# Designing a minibinder against DNA polymerase III subunit beta

The starting design is a helical minibinder of 88 residues, and its target is DNA polymerase III subunit beta from Bacillales, or possibly one domain of it.

Target sequence: MKLDHIVEVLLESLKDDHYIEAVFLRGSMAREEYDEFSDIDIYCVVNEENVEAFLPNRNQHIEAYKKTLFVDDIYIIAPQLLVIYEDMIHIDLFTVTPFEISDKDTMKILFDPHGILTAKQKSTTLSLTPLEFQDAVDDTVWYLYQYYWSAQRGNEIWSVHLLRNSLEHFAKVLLHKYCPERALLGLKTLSNSLPTDPLHEIVDIMNCMSLVTHEMAVKKLVNAFNNESDWIFEHVPSKEKIKPLWEKLKELLH

Starting binder: SKLEEEVDKLYEEIMELVEETYKLLMELGRGGKEKQKDLWDKKREAFRVYHDEKLSEEEKKEKLEEILEEVKEILEEVQEIYNAQFGN

The predicted pose of the binder on its target:
């Protein structure tokens, strides 16, 4: 598979870099849930004292596969090169220290001669924490609130955008109930993770998600949320702030 | 000890502010790019101080207090950029 070849080429280059202690993947490739359209998220483990000396070496490693079309050097949370090659393949090359390695998501170890990754590798789930579940519930309702005013103003494009955002968060709410081990994946896993009836409700909402039909879509979304509302408010850590807003929106958007 | 608890709380506060600032930077995208690197540098400095076994707890406290003030300055600057871009 093309993505496997790209990883192999990059890995051969990375293994020759003496600063690199280990290499691993995250994302769908690490979970063995990838196809030809997936991104490559590759991580270089570098000891803290060597990070500054290593960072310039990243440029030669990304060029091992093909000529780059676009490269961006990002420092959000960790040093990251966002790379698009001439064939439009996208990779992210991360630099992390051993301390920074999270156990939140599955890793696929590609190179670990000293066993530092093996000690950290866990069978993890993509479950929501109670606070993340609270956020998903709150944001579902918050985007419905914003939708209400956008629709009243007659801004159809913005209204559909807001409904998509509400639906995105509602997907996590449903997954928390029906497939909690995959809940963080949200919309992209619904076809594989929801029971037939909740999935059909989501499909029906999506089929109405247009500039001319969004009023039908929101009624279906409100109904889908309402069908789950007893469970939602029984399981959310704190309902007292968000429940009154939901009850009002249910009344206004039915 | 109490001093050790103070050092732990300082480090936790620094990392919480770093995380808060990263959330703003994620929304700014390229508009906050120089501040991304500045924040990353301070995060690393705090990590090195906190884990330096050659520093006394008093020395760690003093250094972390300075880093905390620098992170607060970065957050303030990022907030100003955010407000200018999003109209607050």
């Amino acid at each position: 598979m093309k993505l496997d070849h790209i990883v192999e080429v990059l890995l051969e280059s990375l293994k020759d870099d003496h600063y690199i202690e280990a290499v691993f993947l995250r994302g769908s490739m690490a979970r063995e849930e990838y196809d030809e359209f997936s991104d490559i998220d590759i991580y270089c483990v570098v000891n803290e004292e060597n990070v500054e000396a290593f960072l310039p070496n990243r440029n030669q490693h990304i060029e091992a596969y093909k000529k780059t079309l676009f490269v961006d050097d990002i420092y959000i949370i960790a040093p990251q090169l966002l790379v698009i090659y001439e064939d439009m393949i996208h990779i992210d090359l991360f630099t992390v220290t051993p301390f920074e390695i999270s156990d939140k998501d599955t890793m696929k170890i590609l190179f670990d001669p000293h066993g530092i990754l093996t000690a950290k590798q866990k069978s993890t789930t993509l479950s929501l924490t109670p606070l993340e579940f609270q956020d998903a519930v709150d944001d579902t309702v918050w985007y419905l609130y914003q939708y209400y005013w956008s629709a009243q103003r007659g801004n159809e494009i913005w209204s559909v955008h807001l409904l998509r955002n509400s639906l995105e968060h509602f997907a996590k709410v449903l997954l928390h109930k029906y497939c909690p081990e995959r809940a963080l994946l949200g919309l992209k896993t619904l076809s594989n993770s929801l029971p037939t009836d909740p999935l059909h409700e989501i499909v029906d909402i999506m089929n109405c998600m247009s500039l001319v039909t969004h009023e039908m879509a929101v009624k279906k979304l409100v109904n889908a949320f309402n069908n789950e509302s007893d469970w939602i408010f029984e399981h959310v850590p704190s309902k007292e702030k968000i429940k009154p807003l939901w009850e009002k929106l249910k009344e206004l958007l039915h | 000890s109490k001093l050790e608890e103070e050092v732990d709380k300082l480090y936790e506060e620094i990392m919480e502010l770093v995380e808060e600032t990263y959330k703003l930077l994620m929304e700014l995208g390229r508009g906050g790019k120089e501040k991304q690197k500045d924040l990353w540098d301070k995060k690393r400095e705090a990590f090195r101080v906190y884990h330096d076994e050659k520093l006394s707890e008093e020395e760690k406290k003093e250094k972390l207090e300075e880093i905390l003030e620098e992170v607060k300055e970065i957050l303030e600057e990022v907030q100003e950029i955010y407000n200018a871009q999003f109209g607050n």

All structures and binding outcomes here come from computation, not experiment.

Helix 2 of the binder supplies most of the interface. At one end, its Arg30 and Lys33 form salt bridges with target Asp72. In the middle, Gln36, Lys37, Trp40 and Lys43 meet the target loop from Tyr75 to Pro79, with Tyr22 and Met26 joining from helix 1. Farther along, Arg44 and Arg48 pair with target Glu48, and Phe47 rests against target Glu48 and Phe99. This design is the current lead as mutation begins.

## 1. Lys33 to His

With Lys33 changed to His, predicted affinity is far lower. The lysine forms a salt bridge with target Asp72, whereas the mutant has no reliable bound structure. Histidine is shorter and mostly neutral, so it probably cannot sustain that pairing.

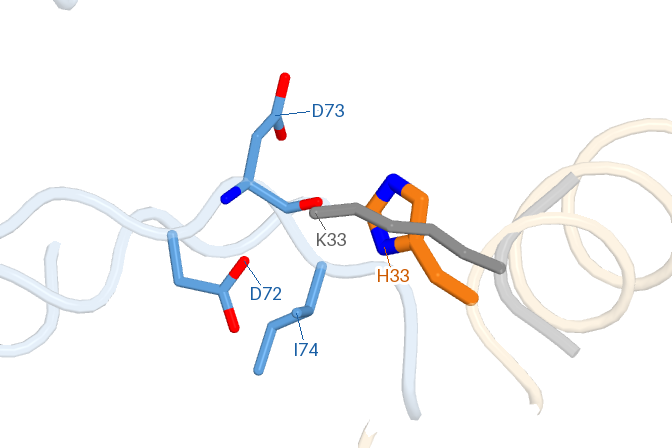
Lys33 to His near target Asp72, Asp73 and Ile74, with the old side chain gray, the new one orange and target residues blue. Each close-up shows one of several predicted models, with close polar atoms joined by dashes; the text counts only contacts that most of the models share.

## 2. Arg30 to Leu, Lys33 to Arg, Lys37 to Leu, Lys43 to Tyr

This design ranks far lower, and the model cannot place it with confidence. In the current lead, Arg30 and Lys43 pair with target Asp72 and Glu100, respectively, and neither replacement is charged. That may matter, but the residues facing target Asp72 and Tyr75 at positions 33 and 37 change too.

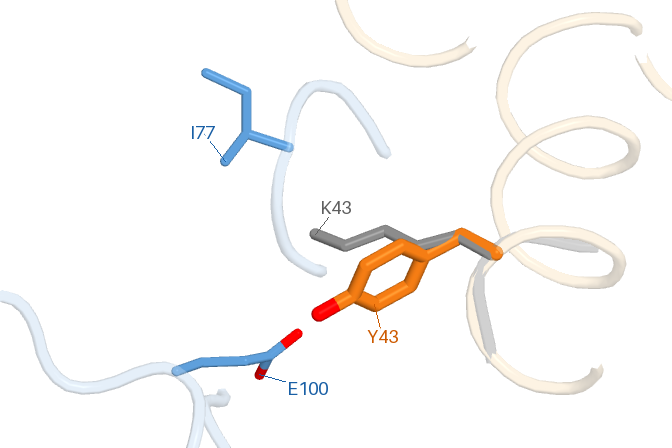
Lys43 to Tyr, overlaid on the earlier pose, with target Ile77 and Glu100.

## 3. Lys37 to Leu, Arg44 to Leu

Predicted affinity is far lower for this pair, whose binding mode is uncertain. The leucines replace a lysine lying against target Tyr75 and an arginine paired with target Glu48. This design alone cannot separate their effects.

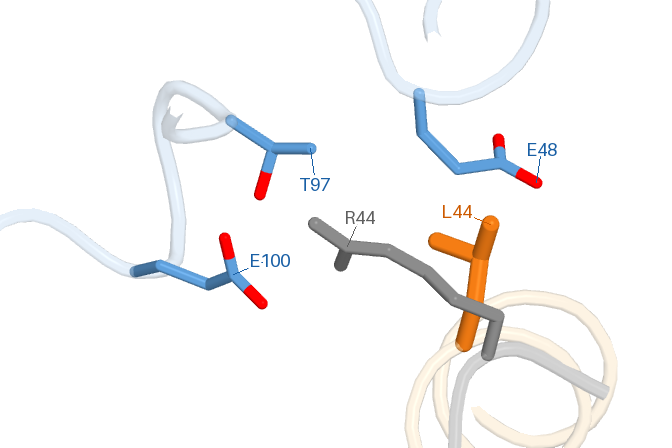
Arg44 to Leu beside target Glu48, Thr97 and Glu100.

## 4. Arg30 to Asn, Lys37 to Asp, Arg44 to Lys, His51 to Ile

The combination ranks far lower and yields no dependable complex. Asn30 lacks the charge that pairs with target Asp72, and Asp37 puts a short acid where lysine meets target Tyr75. These are plausible causes, since position 44 stays positive and His51 has no lasting contact to lose.

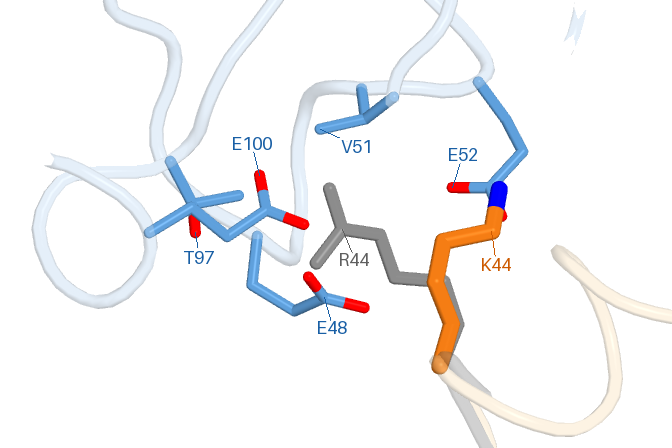
Arg44 to Lys, overlaid on the earlier pose, with target Glu48, Val51, Glu52, Thr97 and Glu100.

## 5. Tyr22 to Asp, Phe47 to Leu, His51 to Arg, Val71 to Ala

Predicted affinity is higher, and this design becomes the current lead. Asp22 keeps the tyrosine's contact with target Ile76 and Ile77, while binder Leu25 now reaches target Ile76 and Met26 reaches target Ile77. A smaller residue at 22 may let helix 1 settle closer.

Leu47 retains target Phe99 but leaves target Glu48, and Arg51 just grazes that phenylalanine. Position 71, in helix 3, makes no steady target contact before or after. No single mutation can take the credit.

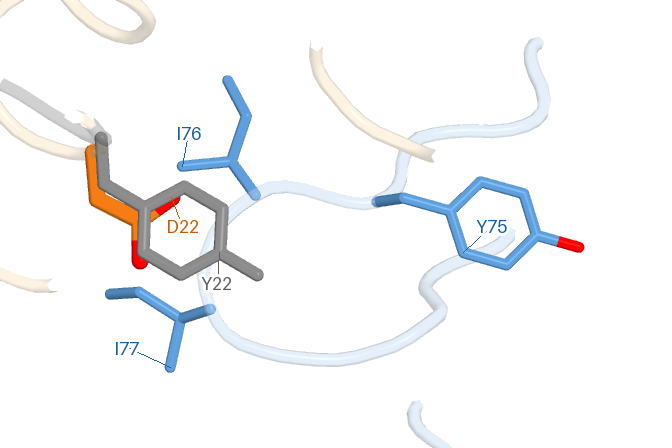
Tyr22 to Asp beside target Tyr75, Ile76 and Ile77.

## 6. Arg48 to Val

Changing binder Arg48 to Val leaves predicted affinity about the same, so the current lead stays. Valine gives up the arginine's packing on target Glu48. Binder Arg51 takes over the salt bridge to that glutamate from Arg44, and Leu47 gains contact with target Glu100. The neighbors appear to compensate.

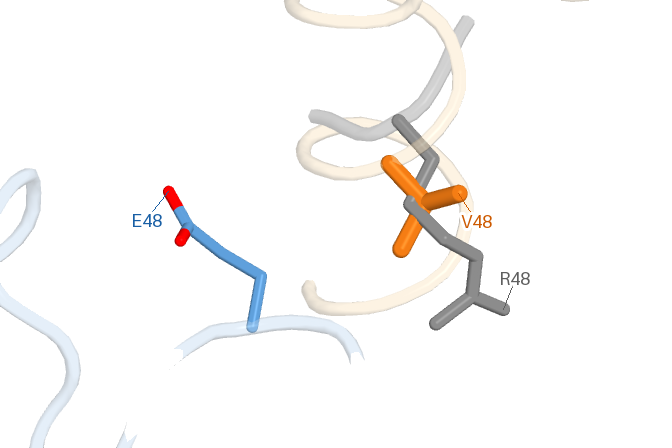
Binder Arg48 to Val beside target Glu48.

## 7. Lys37 to Leu

On its own, Lys37 to Leu ranks far lower, leaving no credible bound arrangement. Lysine can lay its long, flexible chain along the ring of target Tyr75 while keeping a positive charge near an acidic surface. Branched, neutral leucine may do neither. This mutation could also account for the outcomes of designs 2 and 3.

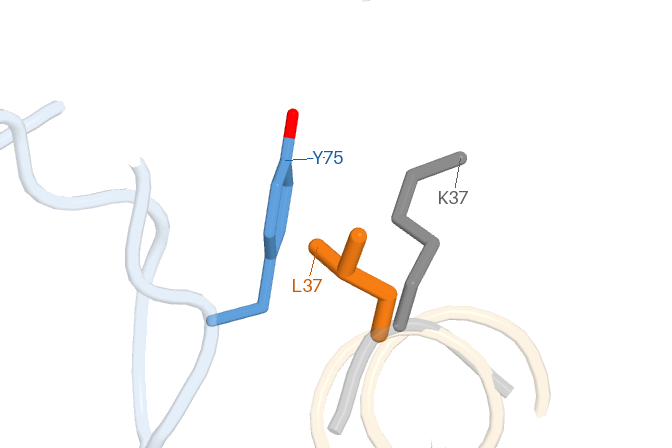
Lys37 to Leu, overlaid on the earlier pose, with target Tyr75.

## 8. Leu47 to Arg

With Arg in place of Leu47, the ranking is essentially unchanged, and leucine is kept. Packing against target Phe99 gives way to salt bridges with target Glu48 and Glu100. Nonpolar contact and charge pairing seem to be a roughly even trade here.

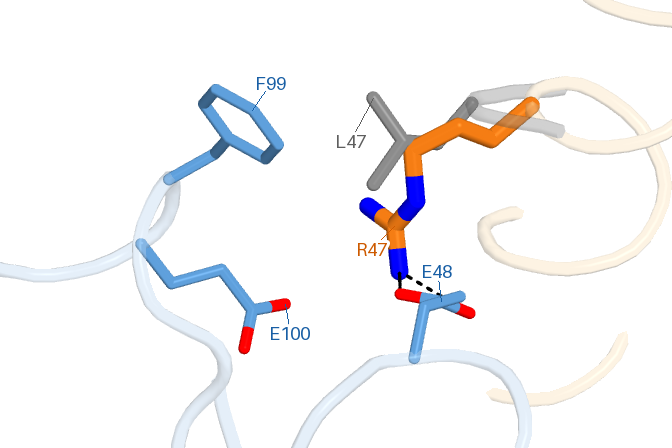
Leu47 to Arg among target Glu48, Phe99 and Glu100.

## 9. Asp22 to Ser, Lys43 to Pro

These mutations give far lower predicted affinity and no trustworthy placement. In the current lead, Asp22 touches target Ile76 and Ile77, and Lys43 hydrogen-bonds to the backbone of that Ile77. Proline cannot donate this bond and tends to kink helices, making it the likelier cause, though serine is not tested alone.

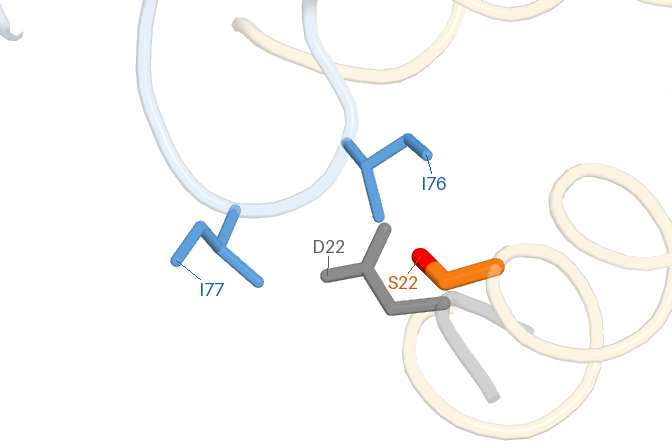
Asp22 to Ser beside target Ile76 and Ile77.

## 10. Leu25 to His

Replacing Leu25 with His ranks lower. Both side chains sit against target Ile76, so the contacts alone do not explain the drop. A polar ring is presumably a poorer partner for isoleucine than leucine is.

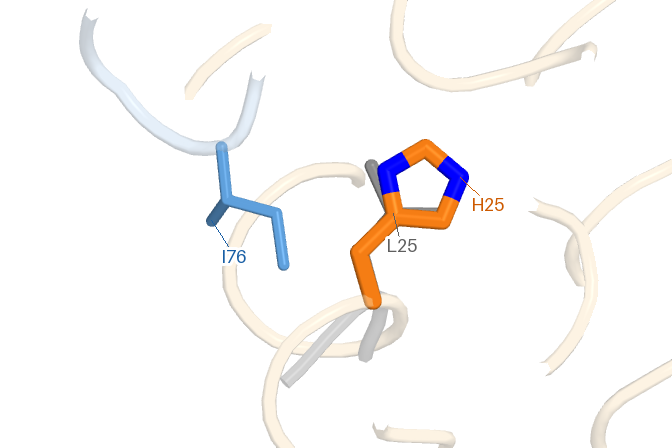
Leu25 to His beside target Ile76.

## 11. Met26 to Val, Lys33 to Met, Gln36 to Trp, Arg44 to Asn

Predicted affinity is far lower, and no convincing complex emerges. Met33 cannot reproduce the lysine's salt bridge to target Asp72 or its hydrogen bond to the target Asp73 backbone. Bulky Trp36 replaces a glutamine bonded to the target Tyr75 backbone. Val26 has less reach toward target Ile76 and Ile77, and Asn44 lacks the charge for target Glu48 and Glu100. Any of these could contribute.

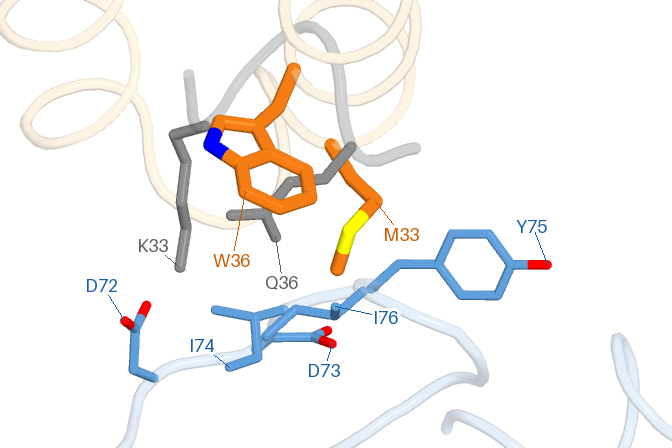
Gln36 to Trp and Lys33 to Met along target Asp72, Asp73, Ile74, Tyr75 and Ile76.

## 12. Arg44 to Leu

Made alone, Arg44 to Leu ranks higher and is carried into the current lead. Salt bridges with target Glu48 and Glu100 give way to packing against target Glu48 and Glu52. Binder Arg51 now pairs with target Glu48, binder Arg48 hydrogen-bonds to that glutamate's backbone, and Leu47 reaches target Thr97.

Leucine may fit the nonpolar stems of the glutamates while neighboring arginines supply the charge. This also points to Lys37 to Leu as the trouble in design 3, although the background differs.

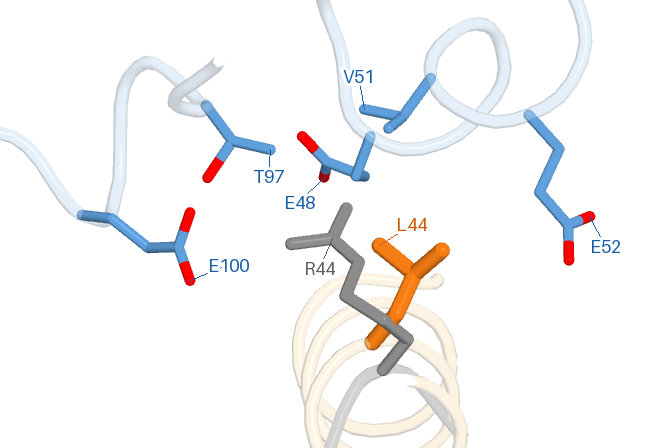
Arg44 to Leu among target Glu48, Val51, Glu52, Thr97 and Glu100.

## 13. Trp40 to Tyr, Arg48 to Val

Predicted affinity is higher with this pair, which becomes the current lead. Tyr40 keeps the tryptophan's contacts with target Tyr75 and Pro79, gives up target Val51 and Leu55, and adds target Ala78. Binder Leu44 shifts from target Glu52 to target Val51.

Binder Val48 still touches target Glu48 but loses the arginine's backbone hydrogen bond and its salt bridge to target Glu52. Valine made little difference in design 6, which suggests that the smaller ring at 40 helps, but Tyr40 is never tested alone.

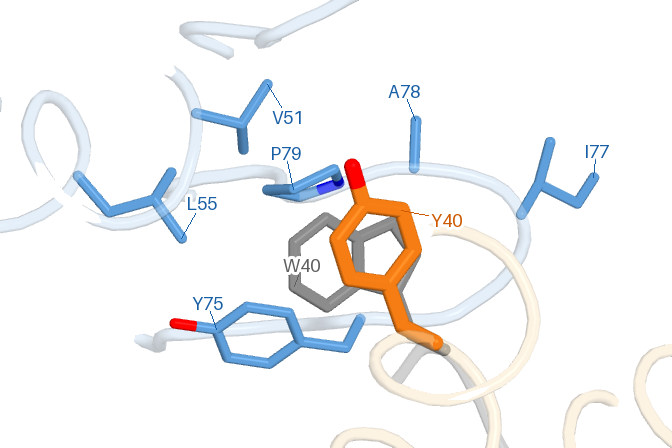
Trp40 to Tyr among target Val51, Leu55, Tyr75, Ile77, Ala78 and Pro79.

## 14. Asp22 to Tyr, Met26 to Leu, Leu47 to Tyr, Arg51 to His

This set ranks far lower. Tyr22 lacks the aspartate's hydrogen bond to the target Ile77 backbone, Leu26 no longer reaches that isoleucine, and Leu25 loses target Ile76. Tyr47 gives up target Thr97 and Glu100, while His51 keeps neither the salt bridge to target Glu48 nor the contact with target Phe99.

Binder Tyr11 also leaves target Phe99, and Lys33 loses its bond to the target Asp73 backbone. The interface thins throughout, so the cost may be shared.

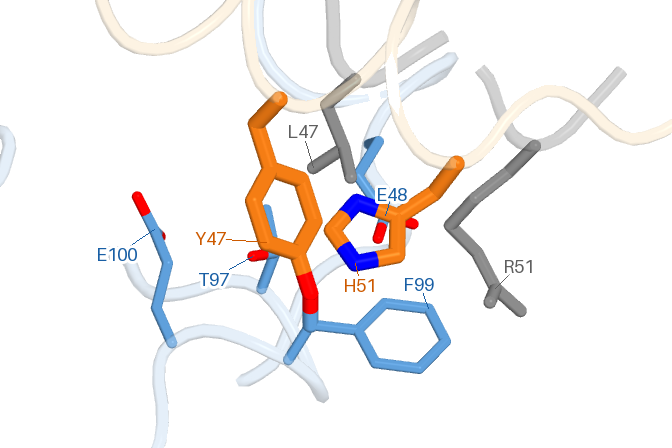
Leu47 to Tyr and Arg51 to His near target Glu48, Thr97, Phe99 and Glu100.

## 15. Tyr11 to Arg, Arg30 to Lys, Leu47 to Tyr, Arg51 to Met

Here predicted affinity is far lower. The new residues at 11, 47 and 51 all lose contact with target Phe99, and Tyr47 also leaves target Thr97. Met51 touches target Glu48 without a salt bridge, and Lys30 only brushes target Asp72. Binder Tyr40 gains target Val51, apparently too little to offset losses at both ends.

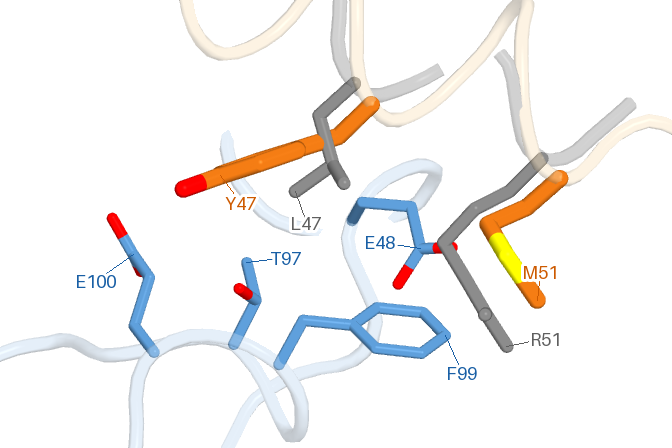
Leu47 to Tyr and Arg51 to Met near target Glu48, Thr97, Phe99 and Glu100.

## What this target wants from a binder

Design 13 is the best overall, with a confidently modelled interface and far higher predicted affinity than the start. It carries Tyr22 to Asp, Trp40 to Tyr, Arg44 to Leu, Phe47 to Leu, Arg48 to Val, His51 to Arg and Val71 to Ala.

Final binder: SKLEEEVDKLYEEIMELVEETDKLLMELGRGGKEKQKDLYDKKLEALVVYRDEKLSEEEKKEKLEEILEEAKEILEEVQEIYNAQFGN

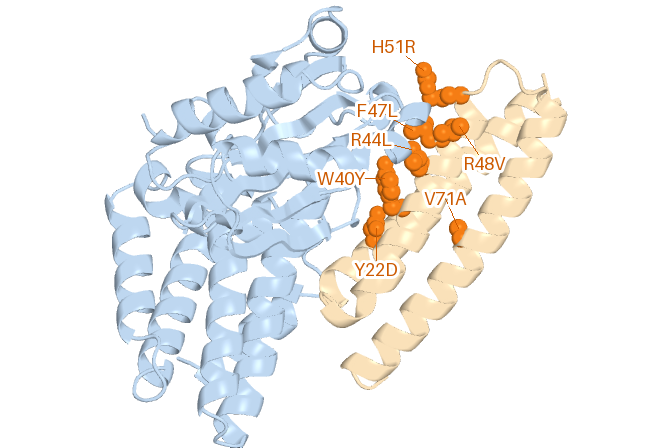
The final complex, with the target pale blue, the binder pale orange and side chains that differ from the start as orange spheres.

The predictions favor long, positive side chains at binder positions 30 and 33 for target Asp72, and lysine at 37 against target Tyr75. Along the target loop, they favor Leu25 and Met26 on the isoleucines, Tyr40 by target Pro79, and backbone hydrogen bonds from Asp22, Gln36 and Lys43. At the other end, they favor Leu44 against target Glu48 and Val51, with Tyr11, Leu47 and Arg51 around target Phe99 and that arginine paired with target Glu48. Arginine also serves at binder position 47, and position 48 tolerates valine.

The clearest mutations to avoid, each tested alone, are histidine at 33, leucine at 37 and, less severely, histidine at 25. Proline at 43, tryptophan at 36 and tyrosine at 47 are suspect only from combinations. Although this target surface is acidic, positive charge is favored at particular positions, and at 44 leucine ranks higher than arginine.